Designing a minibinder for the serine-protein kinase RsbW

The target is the serine-protein kinase RsbW from the PVC group, possibly a single domain of it.

Target sequence: MTTWKEADSVRFRIPGESRFLFLVRTVVTALARAAQLAEDEVDKIEIAVDEACTNVLDHAYRKTHPKPPIDLEIRVSDSQFIVDVIDRGSPFDFKAYVPPRFPDHWMEGQTRGVGLYLIKQCMDEISYDALPDKANRLRLIKNLSSRKRPVEAGAPLGAR

Starting binder: MLEIELKPAPDKNHYYLKVGDYTFYLSEEELFSIPNDDNDSDDFTAFRKLLSKLEQFIEYVKQ

Folding the sequences together gives this model.
Amino acid sequence: MTTWKEADSVRFRIPGESRFLFLVRTVVTALARAAQLAEDEVDKIEIAVDEACTNVLDHAYRKTHPKPPIDLEIRVSDSQFIVDVIDRGSPFDFKAYVPPRFPDHWMEGQTRGVGLYLIKQCMDEISYDALPDKANRLRLIKNLSSRKRPVEAGAPLGAR
Amino acid sequence: MLEIELKPAPDKNHYYLKVGDYTFYLSEEELFSIPNDDNDSDDFTAFRKLLSKLEQFIEYVKQ
């Protein structure tokens, strides 16, 4: 029986091209399954990470050619599954984010924060931070403790 | 900490996949066909071993 150790993380770097996102999805979903997350939660993490990486390619690196790599750091603790998506592109104004209200704006791709809204629907916590050396970090958190809550009689499936 | 990096090699449609201290030289076909490849390549065999070890590492940490 083993507790978490400081070295229990995966750092991952891929070229800035969408065709390589399959490898990110493969690693992230393998780690999420090993963390004993249910398949619907694994699917949500996959969607959120894919959208986060796509946002880096399409927005943070919009005017950068060739596009720099995307860095990810994945950590699994007793209570949380954490994915950091790190870029060196144009920062996003997270504090000015306003959730979208109109489906047509989503389809046009012009509404600020549409991808962020999707990520928020998939994850339990999201934060966005500036790092040293002009890097940006989008942190995605899925709580493992929701699977450890006491079972309540008559609770809906989503209340577990 | 495990480090994984994919980067293009000088050869057309070839890549270096770095997993910890190991570096694999893969064609694009090998990279995208990993689950079904019954290969004789030393690099591909080592890559499959490291993927298996990654899964074992995750299981160890979880315990």

Every structure and binding effect described here is a computer prediction, not a measurement.

What does p.Leu17Met, in the binder's second strand, do to the starting design?

Result: The mutation is predicted to be tolerated, with no real gain, and the starting design remains the running best. One hydrophobic side chain replaces another of similar size. Neither binder can be placed reliably on the target, so there are no contacts to compare.

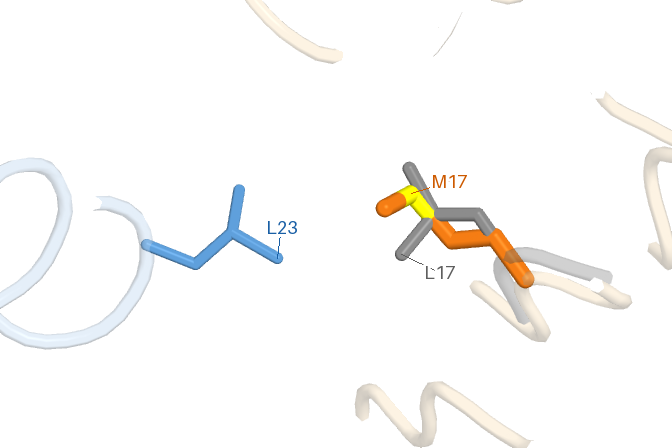
Close-up of p.Leu17Met near target Leu23, with the old side chain in gray, the new one in orange and target residues in blue. These views use one predicted model apiece and draw its polar contacts as dashes; only those that persist from model to model count as bonds in the text.

How does p.Leu2Glu, in the first strand, compare?

Result: It comes out behind in the prediction and is dropped. A hydrophobic side chain becomes an acidic one, but with the binding mode uncertain before and after, contacts cannot explain the loss.

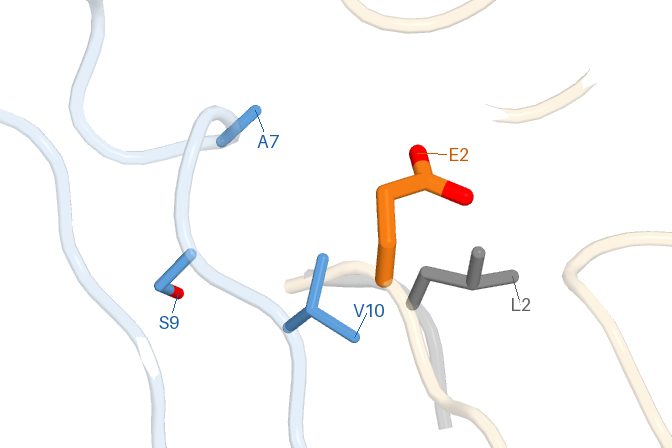
Close-up of p.Leu2Glu with target Ala7, Ser9 and Val10.

What happens with p.Glu5Tyr + p.Leu31Arg, in the first strand and first helix?

Result: The pair is predicted to weaken binding and is not kept. The strand trades a charge for an aromatic ring, and the helix trades a leucine for a charge. There is still no dependable model of the complex, and neither mutation can be singled out.

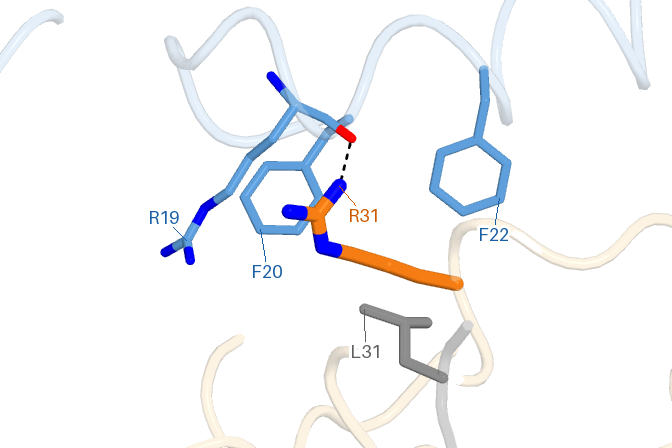
Close-up of p.Leu31Arg with target Arg19, Phe20 and Phe22.

What is the effect of p.Tyr22Asp, in the third strand?

Result: The modelled interaction gets much stronger, and this variant becomes the running best. The binder now settles into a defined position. Its first strand pairs with the target strand running through Ser9, Arg11 and Arg13, while its helices lie against the target helix spanning Arg19 to Ala35. Asp22 itself makes no lasting contact with the target, so the benefit is presumably indirect, perhaps through the binder's own fold.

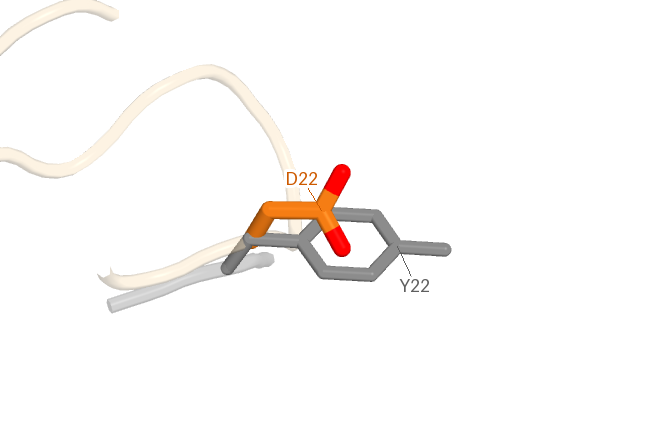
Close-up of p.Tyr22Asp, with no target residue near enough to be drawn.

How does the running best respond to p.Ile4Trp + p.Val61Lys, in the first strand and second helix?

Result: This variant falls far behind in the prediction and is discarded. Trp4 keeps the isoleucine's backbone hydrogen bonds to target Arg11 and Arg13 and its contact with Phe12, and also reaches Ile14, Leu23 and Val27. Lys61 adds a salt bridge to target Asp8, and binder Leu51 meets target Thr26. However, binder Leu2, Leu6 and Leu31 lose their contacts with target Val10, Leu23 and Phe22, respectively. The bulky tryptophan may push its neighbours off the surface, although the lysine could also be responsible.

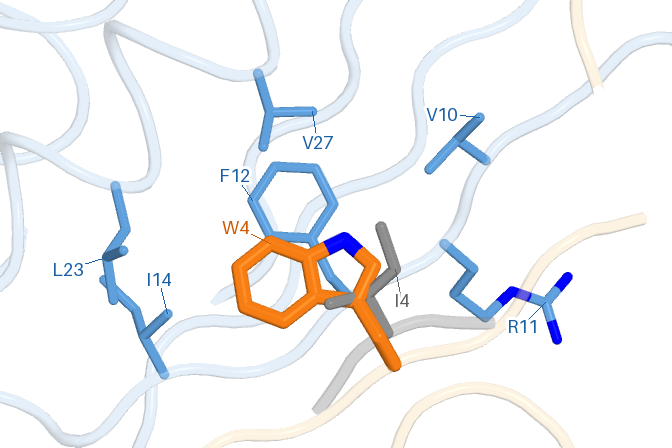
Close-up of p.Ile4Trp with target Phe12, Ile14, Leu23 and Val27.

What follows from p.Glu3Arg + p.Glu5Leu, both in the first strand?

Result: The prediction is essentially unchanged, so the running best stands. Glu3 only grazes target Arg11, and Arg3 puts a like charge beside it. Leu5 rests against target Arg13 as the glutamate does. These positions seem permissive, though a small penalty and a small gain could be cancelling.

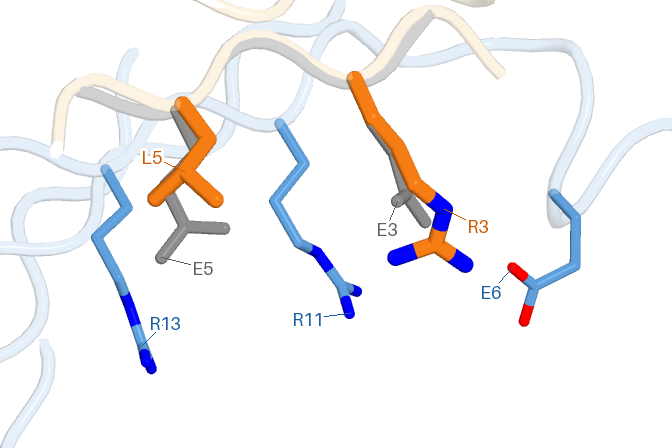
Close-up of p.Glu3Arg + p.Glu5Leu with target Glu6, Arg11 and Arg13.

What does p.Leu2Ser do in the same strand?

Result: It is predicted to be severely damaging and is set aside. Serine preserves the backbone hydrogen bonds to target Ser9 and Arg11 but loses the leucine's contact with Val10. This single mutation suggests that strand pairing needs the support of a hydrophobic side chain here, which also fits the earlier setback with glutamate.

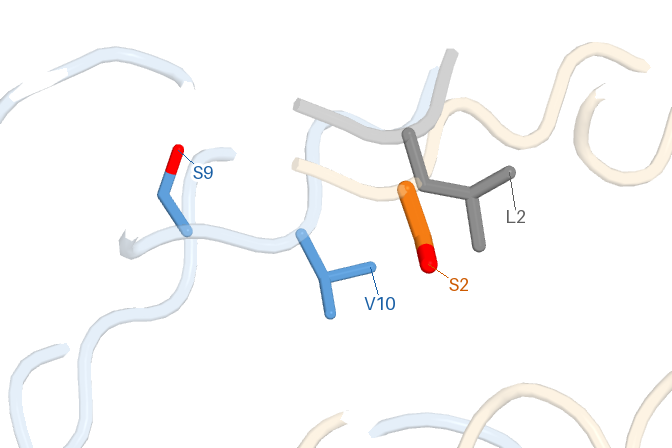
Close-up of p.Leu2Ser with target Ser9 and Val10.

How does p.Leu6Glu, further along that strand, fare?

Result: The modelled interaction gets much weaker, and the leucine stays. Leu6 forms a backbone hydrogen bond with target Arg13 and nestles among Pro15, Phe20 and Leu23. With glutamate, the binder no longer docks convincingly. Burying a carboxylate in such a nonpolar patch probably costs too much, since it must shed its water without finding a good partner.

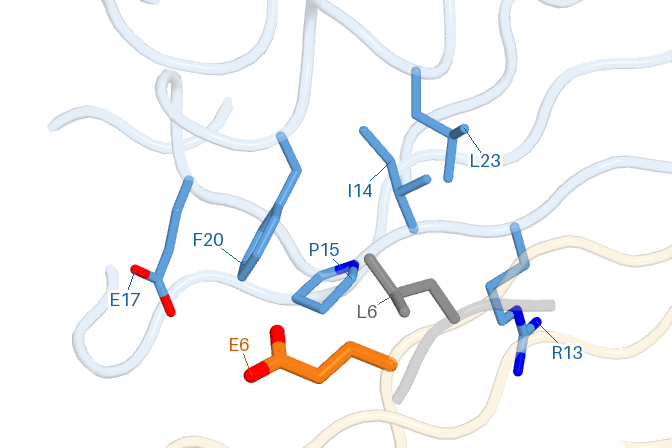
Close-up of p.Leu6Glu, with the variant overlaid on the earlier design's pose, beside target Arg13, Pro15, Phe20 and Leu23.

What comes of p.Tyr15Met + p.Lys62His, in the second strand and at the end of the second helix?

Result: The variant comes out behind in the prediction and is not carried forward. Met15 still touches target Phe20 but lacks the tyrosine's hydrogen bond to Arg19. His62 lies against target Ala35, as the lysine does. The missing hydrogen bond is a plausible cause, but it is not tested separately.

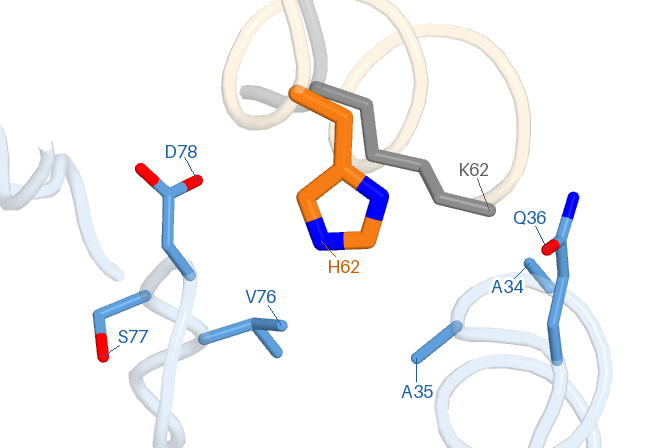
Close-up of p.Lys62His with target Ala35, Val76 and Ser77.

What about p.Leu17Lys + p.Phe47Ala, in the second strand and second helix?

Result: Together they are predicted to weaken binding greatly, and both are dropped. Leu17 only brushes target Leu23, and Phe47 has no consistent target contact at this stage, yet the variant loses its defined position. Such sparse contacts do not explain the result. One or both hydrophobic residues may support the binder's own core.

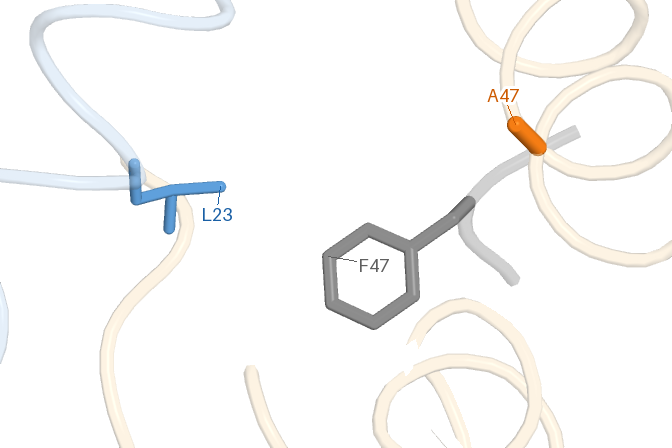
Close-up of p.Phe47Ala, with the variant overlaid on the earlier design's pose, near target Leu23.

How does p.Phe57Ile + p.Lys62Tyr, both in the second helix, affect the design?

Result: The modelled interaction gets weaker, so the running best is unchanged. Phe57 covers target Asp8, Ser9, Val10 and Leu31, whereas Ile57 holds on to none of them. The binder shifts, and Tyr62 takes over much of that site, touching target Trp4, Asp8, Val10, Leu31 and Val76 and hydrogen bonding to the Ser9 backbone. Binder Leu50, Leu54 and Ile58 lose their contacts with target Val27, Leu31 and Ala34, respectively, while binder Phe47 and Ile58 find new ones. The site appears to welcome an aromatic ring, but supplying it from position 62 may put the helix out of register.

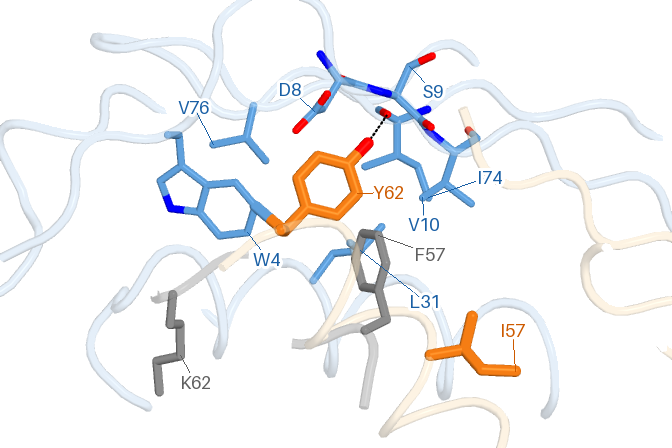
Close-up of p.Phe57Ile + p.Lys62Tyr, with the old binder overlaid on the new pose, beside target Trp4, Asp8, Val10, Leu31 and Val76.

What is the outcome of p.Leu31Ala + p.Ile58Lys, one in each helix?

Result: The pair is predicted to be highly damaging and is discarded. Binder Leu31 sits against target Phe20 and Phe22, which alanine scarcely reaches. Ile58 contacts target Leu31, Ala34, Ala35 and Val76, and lysine keeps only Ala34. Binder Phe57 also loses touch with target Ser9. Two hydrophobic patches are thinned at once, and either could account for the loss.

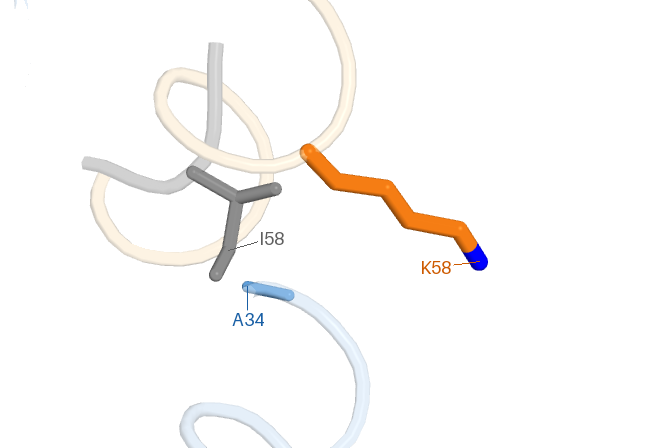
Close-up of p.Ile58Lys, with the old binder overlaid on the new pose, beside target Ala34.

What does p.Leu2Lys + p.Phe32Asp, in the first strand and first helix, do?

Result: This variant comes out far behind in the prediction and is not kept. Leu2 contacts target Val10, and Phe32 lies against target Arg19, Phe20 and Phe22. With charges at both positions, no reliable binding mode remains. The serine variant already points to a need for hydrophobicity at position 2, so the share due to Asp32 is unknown.

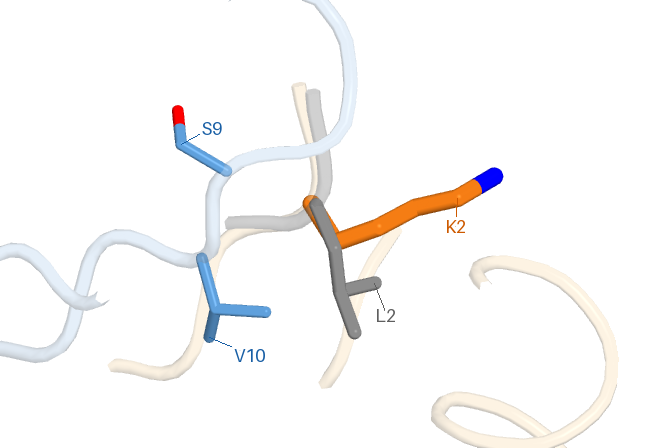
Close-up of p.Leu2Lys with target Ser9 and Val10.

How does p.Pro35Glu + p.Ile58Val, in the first and second helices, compare?

Result: The pair is predicted to be advantageous and gives the new running best. Pro35 only skims target Thr26, whereas Glu35 leans against Phe22, probably through the nonpolar stem of its side chain. Removing proline may also relax the helix. Val58 retains target Leu31, Ala34 and Ala35 but gives up Val76, and binder Phe57 loses its contact with target Leu31. Valine preserves the branched hydrophobic character that lysine lacks, though neither mutation can be credited alone.

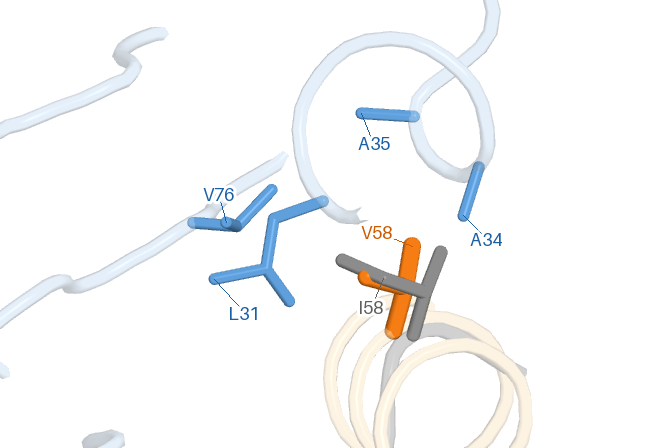
Close-up of p.Ile58Val with target Leu31, Ala34, Ala35 and Val76.

What happens with p.Met1Gly + p.Phe47Met, at the amino terminus and in the second helix?

Result: Predicted binding stays about level, and the mutations are not adopted. Gly1 loses the methionine's contact with target Arg11 and just grazes Ser9, but binder Glu3 now forms a salt bridge with Arg11, which may compensate. Phe47 rests on target Thr26 in the running best, and Met47 makes lighter contact there. An aromatic ring therefore seems unnecessary at position 47.

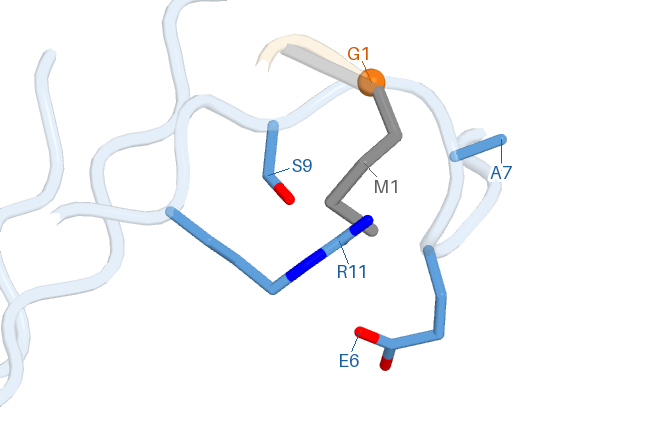
Close-up of p.Met1Gly with target Glu6, Ser9 and Arg11.

What is the effect of p.Tyr60Glu, late in the second helix?

Result: It is predicted to be tolerated but no improvement, so the tyrosine remains. Tyr60 makes only glancing contact with target Asp8, and Glu60 has no persistent partner. Elsewhere, binder Met1 reaches target Glu6 and binder Phe57 regains target Leu31. Position 60 seems peripheral in this design.

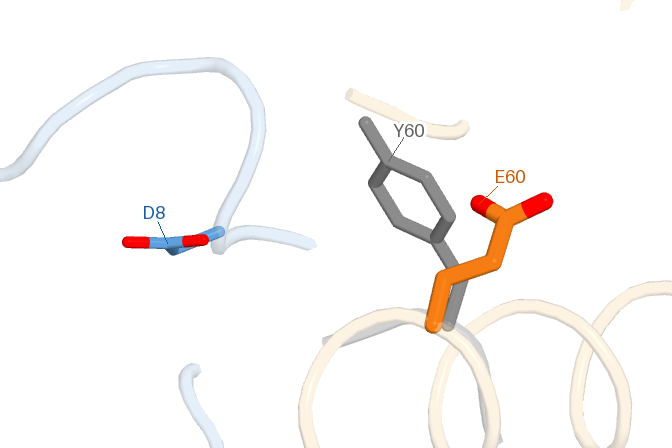
Close-up of p.Tyr60Glu with target Asp8.

How does p.Ile34Met + p.Lys62Leu, in the first and second helices, fare?

Result: The pair is predicted to strengthen binding and is carried forward. Met34 contacts target Phe22, as the isoleucine does. Lys62 hydrogen bonds to the backbone of target Ala35, and Leu62 exchanges that bond for close contact with Ala35, Val76 and Ser77. Leucine may suit this largely nonpolar corner better than lysine, histidine or tyrosine, but every substitution here comes with a second mutation, so that remains an inference.

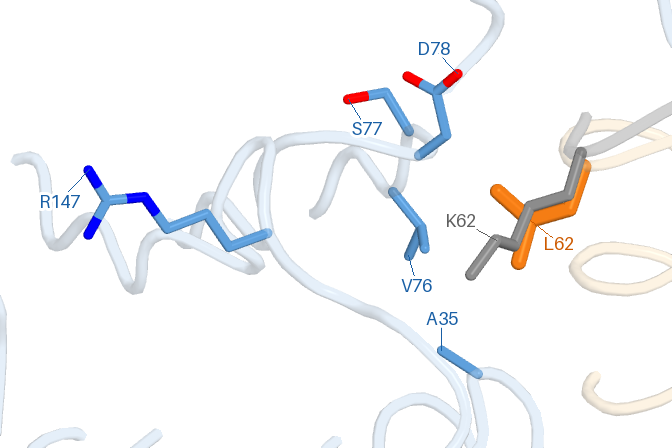
Close-up of p.Lys62Leu with target Ala35, Val76 and Ser77.

The best design overall carries p.Tyr22Asp + p.Ile34Met + p.Pro35Glu + p.Ile58Val + p.Lys62Leu. It comes out far ahead of the starting binder in the prediction, and its interface is modelled with confidence.

Final binder: MLEIELKPAPDKNHYYLKVGDDTFYLSEEELFSMENDDNDSDDFTAFRKLLSKLEQFVEYVLQ

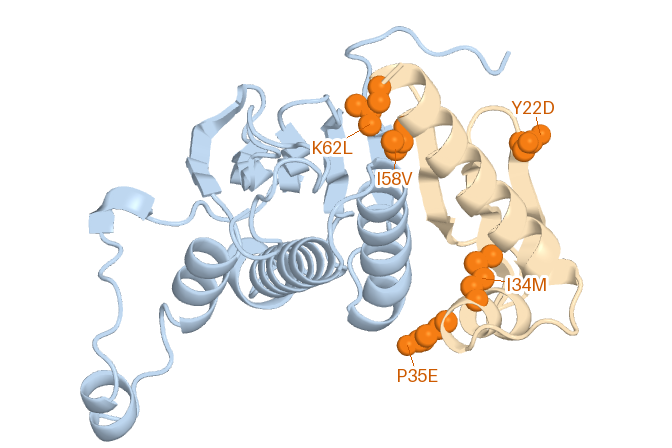
The whole final complex, with the target in pale blue, the binder in pale orange and the side chains that differ from the start as orange spheres.

The predictions favor a binder whose first strand pairs with the target backbone at Ser9, Arg11 and Arg13, supported by aliphatic side chains. Binder Leu2 covers target Val10, Ile4 meets Phe12 and Val27, and Leu6 fits among Pro15, Phe20 and Leu23. Around target Arg19, Phe20 and Phe22, the favored design uses binder Leu31, Phe32 and Met34 as hydrophobic cover, with Glu35 against Phe22. Binder Tyr15 and Glu28 give target Arg19 a hydrogen bond and a salt bridge.

Along the second helix, the predictions favor aliphatic residues at binder positions 50, 54, 58 and 62, facing target Val27, Leu31, Ala34, Ala35 and Val76, with an aromatic ring at 57 near target Val10. Aspartate is strongly preferred to tyrosine at binder position 22, away from the interface. Binder positions 1, 3, 5 and 60 appear more flexible, although Tyr60 does engage target Thr3, Trp4 and Lys5 in the final model.

The clearest predicted liabilities are a polar or charged residue at binder position 2 and an acidic one at 6. Paired mutations also suggest avoiding extra bulk at 4, charges at 17, 32 or 58, alanine at 31 or 47, and loss of the tyrosine at 15. New contacts are unlikely to help if they displace the hydrophobic ones already in place.